Student: Which surface does this minibinder cover on its target, the phage tail assembly chaperone protein (E, or 41 or 14)?

The target is MAFRLSKTRTFTATVHVGEESFVATFRALPDAQLSEFDAPGAETQKSFLRRVIAGLDGLLDDQDLPLGFSRELLEDLLDYSDLRVAMLGAYHTGFYRAKAGN

The starting binder is SIERLKRKVERLDRKFERIKRSPDSEPSLSELAEFFELVAEIMDEFPGSREFPFLYHRFLAEAGRAGSPRDEIDVFKEYFRELLRELERVERRA

The predicted pose of the binder on its target:
Amino acid sequence: MAFRLSKTRTFTATVHVGEESFVATFRALPDAQLSEFDAPGAETQKSFLRRVIAGLDGLLDDQDLPLGFSRELLEDLLDYSDLRVAMLGAYHTGFYRAKAGN
Amino acid sequence: SIERLKRKVERLDRKFERIKRSPDSEPSLSELAEFFELVAEIMDEFPGSREFPFLYHRFLAEAGRAGSPRDEIDVFKEYFRELLRELERVERRA
């Protein structure tokens, strides 16, 4: 069985926010590209998440209607530090499991 | 082994103490990656545990409520203490 290397490897992971959750689709970055994001701080976290988030599912507006993925929606989420931490957690735990061959 | 996981948590605790003393008090993405990967490693080692996921979800909520970067580092450090305490509890039952 052969492994197919695509130009954009993706995975999904659940982003947990309190008792609620949503699903993010992430682009798995090669290790070499992580050095672009060495600086600490919120702006680097946002830049990384902008780079790796390819989709968001399971988000609702204040009327419980589905919100479709858009870059505008992503920017709204990135302004909240709890959502950034949760999305970073989902990325790295999901990426770890993908690396372990799970 | 549990001892290996405890050493990894202690190493992160020392790294985050250094981060707290830095001018920005903010971890790099590589430090965050190391942290979250250890969290995943612990949960994979103990897949039947309800406590390790509970501690993690509580950490996420507390980190989101932190009022400053220094306060957020304190949330990380408290989580490290909770992880060590739970690892020791699991070890005693082995």

Tutor: It covers a largely helical surface, from target F37 and F48 across L88, G89 and H92 to Y96, R97 and K99. The binder's second helix supplies most contacts, while the preceding loop meets a target loop around G41. Nothing here is measured: structures and binding effects alike are computed predictions. Each mutant builds on, and is compared with, the best design so far, called the reference.

Student: Is S30R in the binder harmful or helpful?

Tutor: Harmful, the prediction says. S30 has no steady target contact, and with arginine the binder cannot be placed reliably. The long, charged side chain may not fit, but the contacts don't establish that.

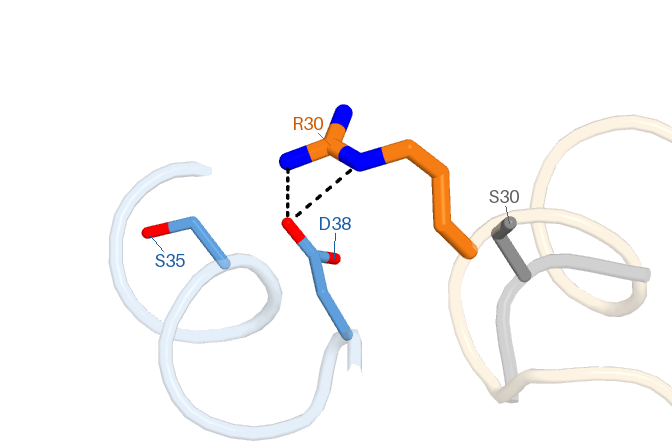
S30R is shown near target S35 and D38, with the old side chain gray, the new one orange and target residues blue. These views use one predicted model apiece and draw its polar contacts as dashes; only those that persist from model to model count as bonds in the text.

Student: Does binding get worse or better with H57N?

Tutor: Most likely neither, as modelled. H57, in the binder's third helix, rests against target H16. Asparagine gives up that contact at no evident cost, and the reference stays.

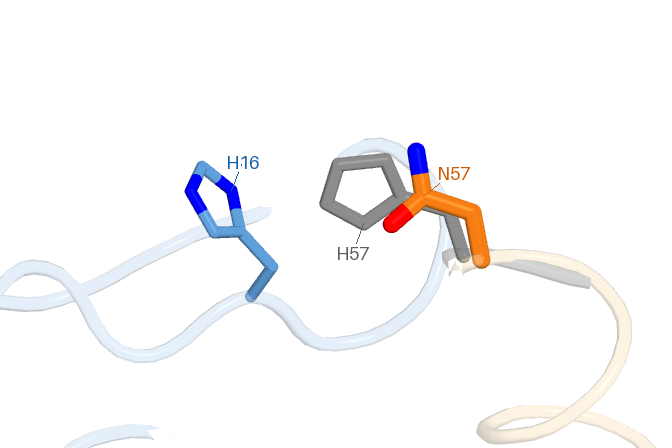
H57N is shown beside target H16.

Student: Does E37T weaken or strengthen the association?

Tutor: It is predicted to strengthen it, so E37T enters the reference. This second-helix glutamate lies against target Y96 and forms a salt bridge with K99. Threonine keeps only the tyrosine contact, suggesting that a compact, uncharged neighbor suits the ring better.

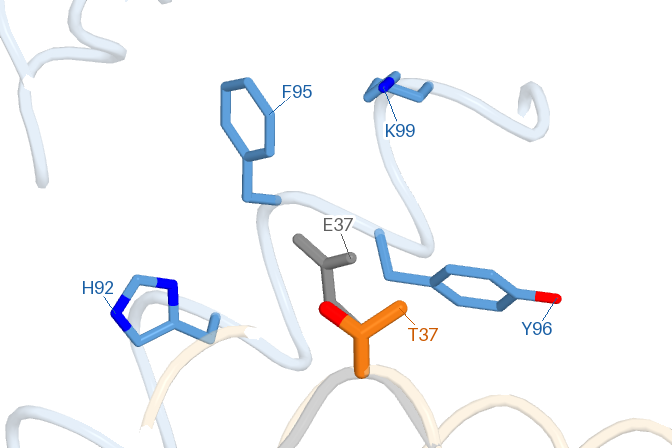
E37T is shown with target H92, F95, Y96 and K99.

Student: Is P27I+F36A harmful or helpful?

Tutor: Very harmful, by the predictions. In the binder's loop, P27 grazes target P40 and G41, while second-helix F36 nestles against target L88, G89 and H92. The mutant has no dependable bound arrangement. Losing the large ring plausibly leaves a gap, but this pair cannot separate the two effects.

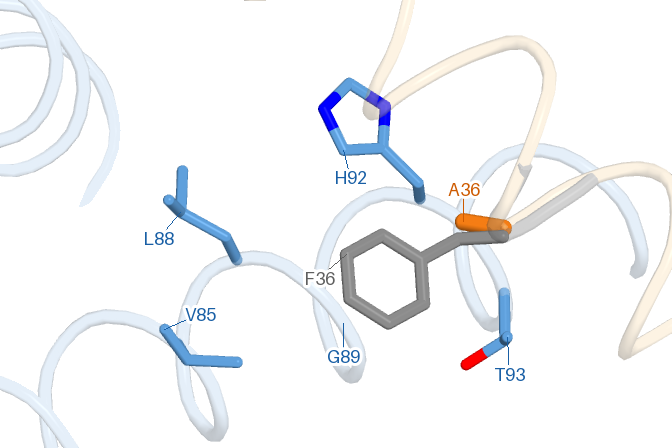
F36A is shown with target L88, G89 and H92.

Student: Does binding get worse or better with P27S alone?

Tutor: Far worse, as computed. Proline's light contact gives way to an uncertain binder placement, even with F36 intact. Proline restricts the backbone, so it may hold the loop in a useful shape.

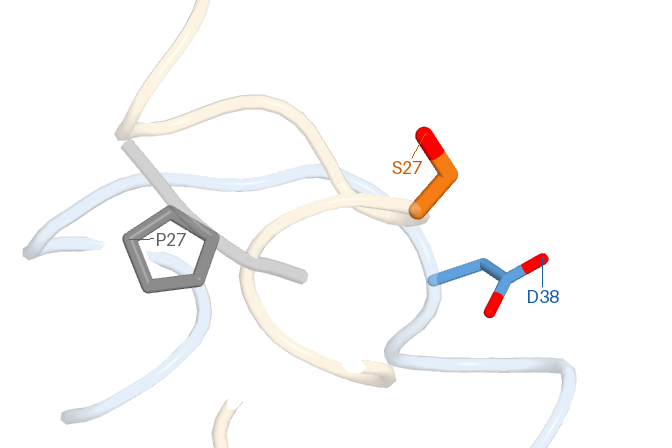
P27S is overlaid on the reference's pose, near target D38.

Student: Does D44V weaken or strengthen the association?

Tutor: It strengthens the predicted association and is carried forward. In the reference, second-helix D44 touches target Y96 and pairs with the charge of R97. Valine drops the salt bridge and stays against Y96. As at binder position 37, a less polar surface seems to suit that ring.

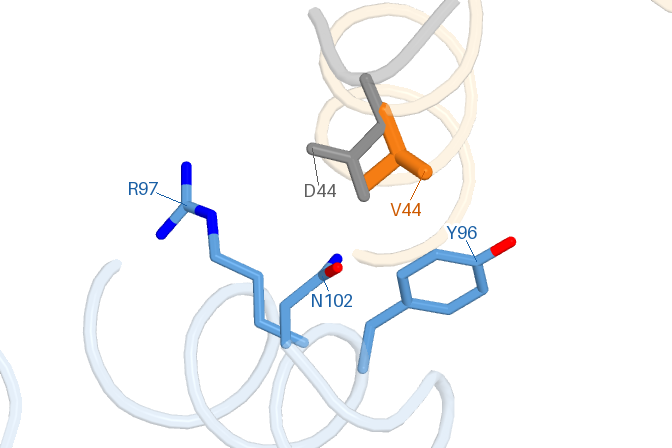
D44V is shown with target Y96, R97 and N102.

Student: Is F36L+L60F harmful or helpful?

Tutor: Strongly harmful, the modelling suggests. Before, binder F36 covers target L88, G89 and H92, and third-helix L60 brushes target H16, V85 and A86. Afterward, no convincing complex emerges. Leucine might underfill one site, or phenylalanine crowd the other; neither substitution is isolated.

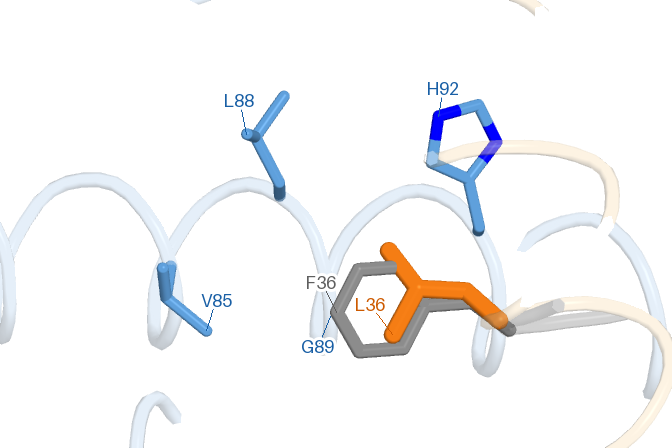
F36L is shown with target V85, L88, G89 and H92.

Student: Does binding get worse or better with A40G?

Tutor: Much worse, in the prediction. The binder's A40 sits against target T93 and Y96, and glycine leaves the docking uncertain. Removing the methyl group could both cost packing and loosen the second helix.

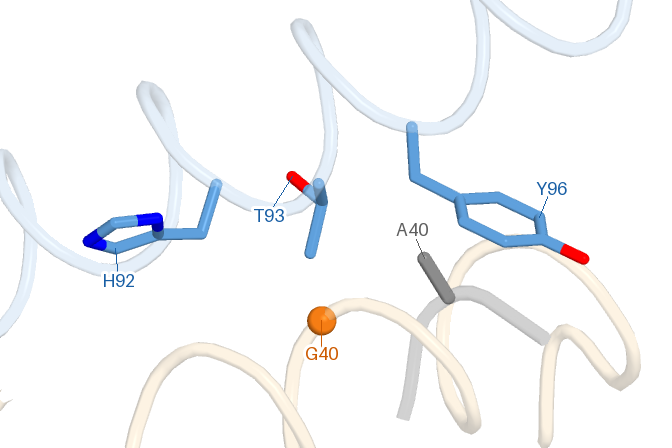
A40G is overlaid on the reference's pose, beside target H92, T93 and Y96.

Student: Does E72Q weaken or strengthen the association?

Tutor: It is expected to do neither, so E72 stays. Both side chains, on the binder's fourth helix, only skim target V85, and the negative charge appears dispensable.

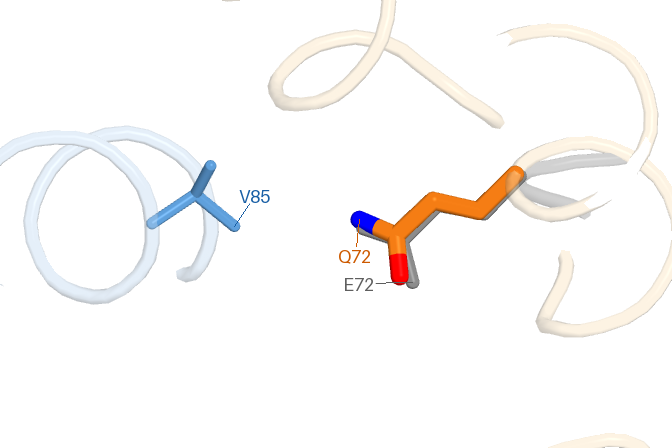
E72Q is shown beside target V85.

Student: Is L29F harmful or helpful?

Tutor: Very harmful, as modelled. This second-helix leucine fits among target F37, F48 and L88. Phenylalanine retains F37 and F48, loses L88, and reaches target L34, D38 and H92. The bulkier ring presumably fits this hydrophobic patch poorly despite its new neighbors.

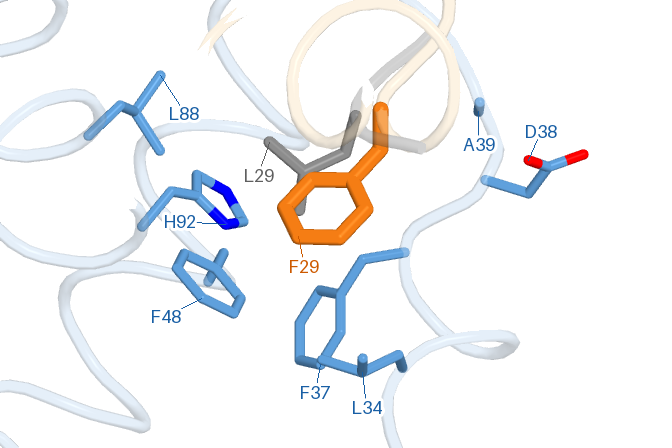
L29F is shown with target L34, F37, D38, F48, L88 and H92.

Student: Does binding get worse or better with A40E?

Tutor: Far worse, by the computation. Alanine's contact with target T93 and Y96 gives way to an unsettled complex. Glutamate is probably too large and polar here. Together with glycine, it suggests a space suited to a methyl group.

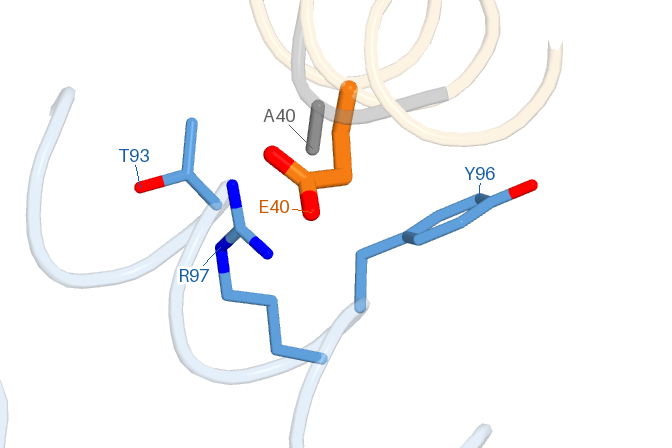
A40E is shown with target T93, Y96 and R97.

Student: Does F36N weaken or strengthen the association?

Tutor: It greatly weakens the predicted association. Without the ring against target L88, G89 and H92, the binder has no reliable position. This substitution does isolate F36. Glycine leaves room on the target helix that a broad, nonpolar ring can likely fill better than a small amide.

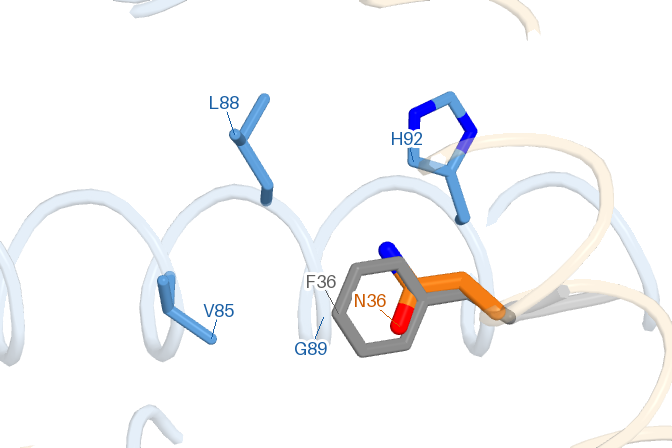
F36N is shown with target V85, L88, G89 and H92.

Student: Is E72H harmful or helpful?

Tutor: Harmful, according to the prediction. Histidine just skims target V85, as glutamate does, so the contacts don't explain it. Since glutamine is tolerated, charge loss alone is an unlikely cause.

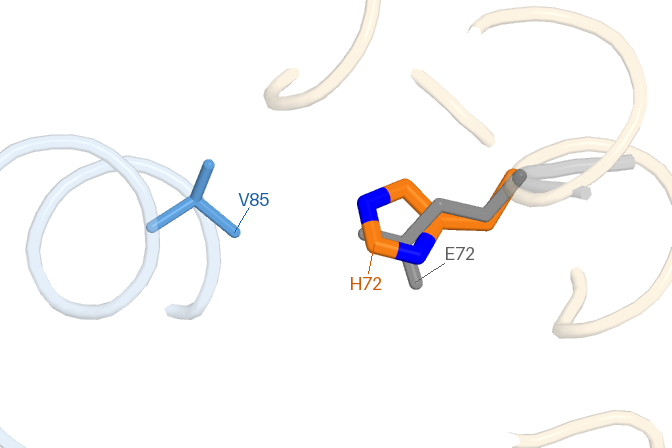
E72H is shown beside target V85.

Student: Does binding get worse or better with H57N on the present reference?

Tutor: Far worse, as computed. Histidine's packing against target H16 dwindles to a faint touch. The same substitution is neutral before E37T and D44V, so its effect may depend on the surrounding sequence, though the contacts don't show why.

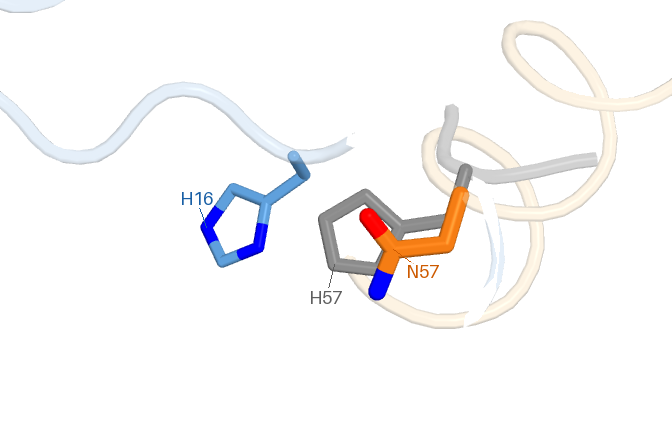
H57N is shown next to target H16.

Student: Does S28T weaken or strengthen the association?

Tutor: It is predicted to strengthen it, and joins the reference. In the binder's loop, serine only grazes target D38, A39 and P40. Threonine hydrogen-bonds to D38 and rests against A39, while binder L29 gains a backbone-to-backbone hydrogen bond with A39. The added methyl may help settle the two loops together.

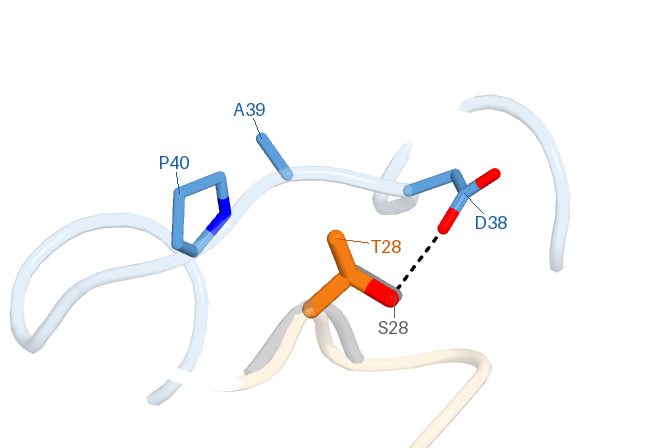
S28T is shown with target D38, A39 and P40.

Student: Is L32I+P53E harmful or helpful?

Tutor: Helpful, the prediction says, and both are kept. Second-helix position 32 lightly touches target Q45 and L88 either way, and third-helix position 53 has no steady contact before or after. Elsewhere, binder G64 gains a backbone hydrogen bond to target S81. Replacing proline might adjust the third helix, or isoleucine might alter packing, but neither can be credited alone.

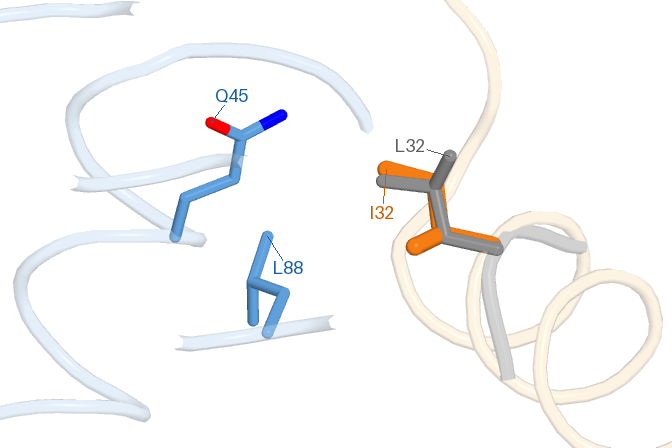
L32I is shown with target Q45 and L88.

Student: Which design is best overall?

Tutor: The one carrying S28T+L32I+E37T+D44V+P53E, which is predicted to be far better than the start and has a confidently modelled interface.

Its sequence is SIERLKRKVERLDRKFERIKRSPDSEPTLSEIAEFFTLVAEIMVEFPGSREFEFLYHRFLAEAGRAGSPRDEIDVFKEYFRELLRELERVERRA

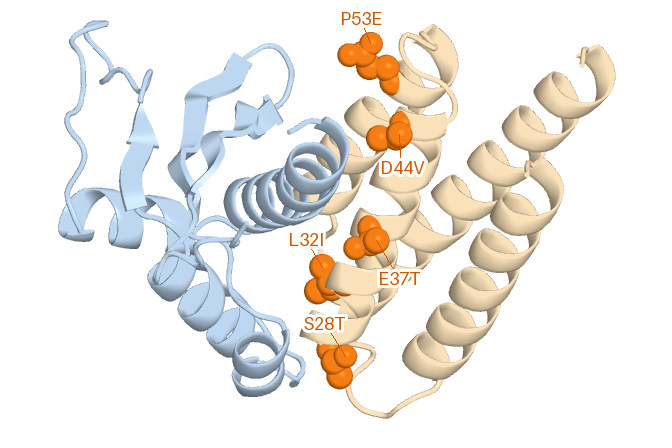
The final complex shows the target in pale blue and the binder in pale orange, with side chains changed from the start as orange spheres.

Student: What does this target want from a binder?

Tutor: The predictions favor closely fitted nonpolar side chains on the binder's second helix: leucine at 29 against target F37, F48 and L88, phenylalanine at 36 over target G89, and alanine at 40 against target T93 and Y96. Beside that tyrosine, they prefer compact, uncharged T37 and V44 to salt-bridging acids. They also favor keeping binder P27 and H57, using T28 to hydrogen-bond with target D38, and taking I32 and E53 together.

They argue against extra bulk at binder position 29, a small polar residue at 36, glycine or glutamate at 40, serine at 27, arginine at 30, histidine at 72 and, once T37 and V44 are present, asparagine at 57.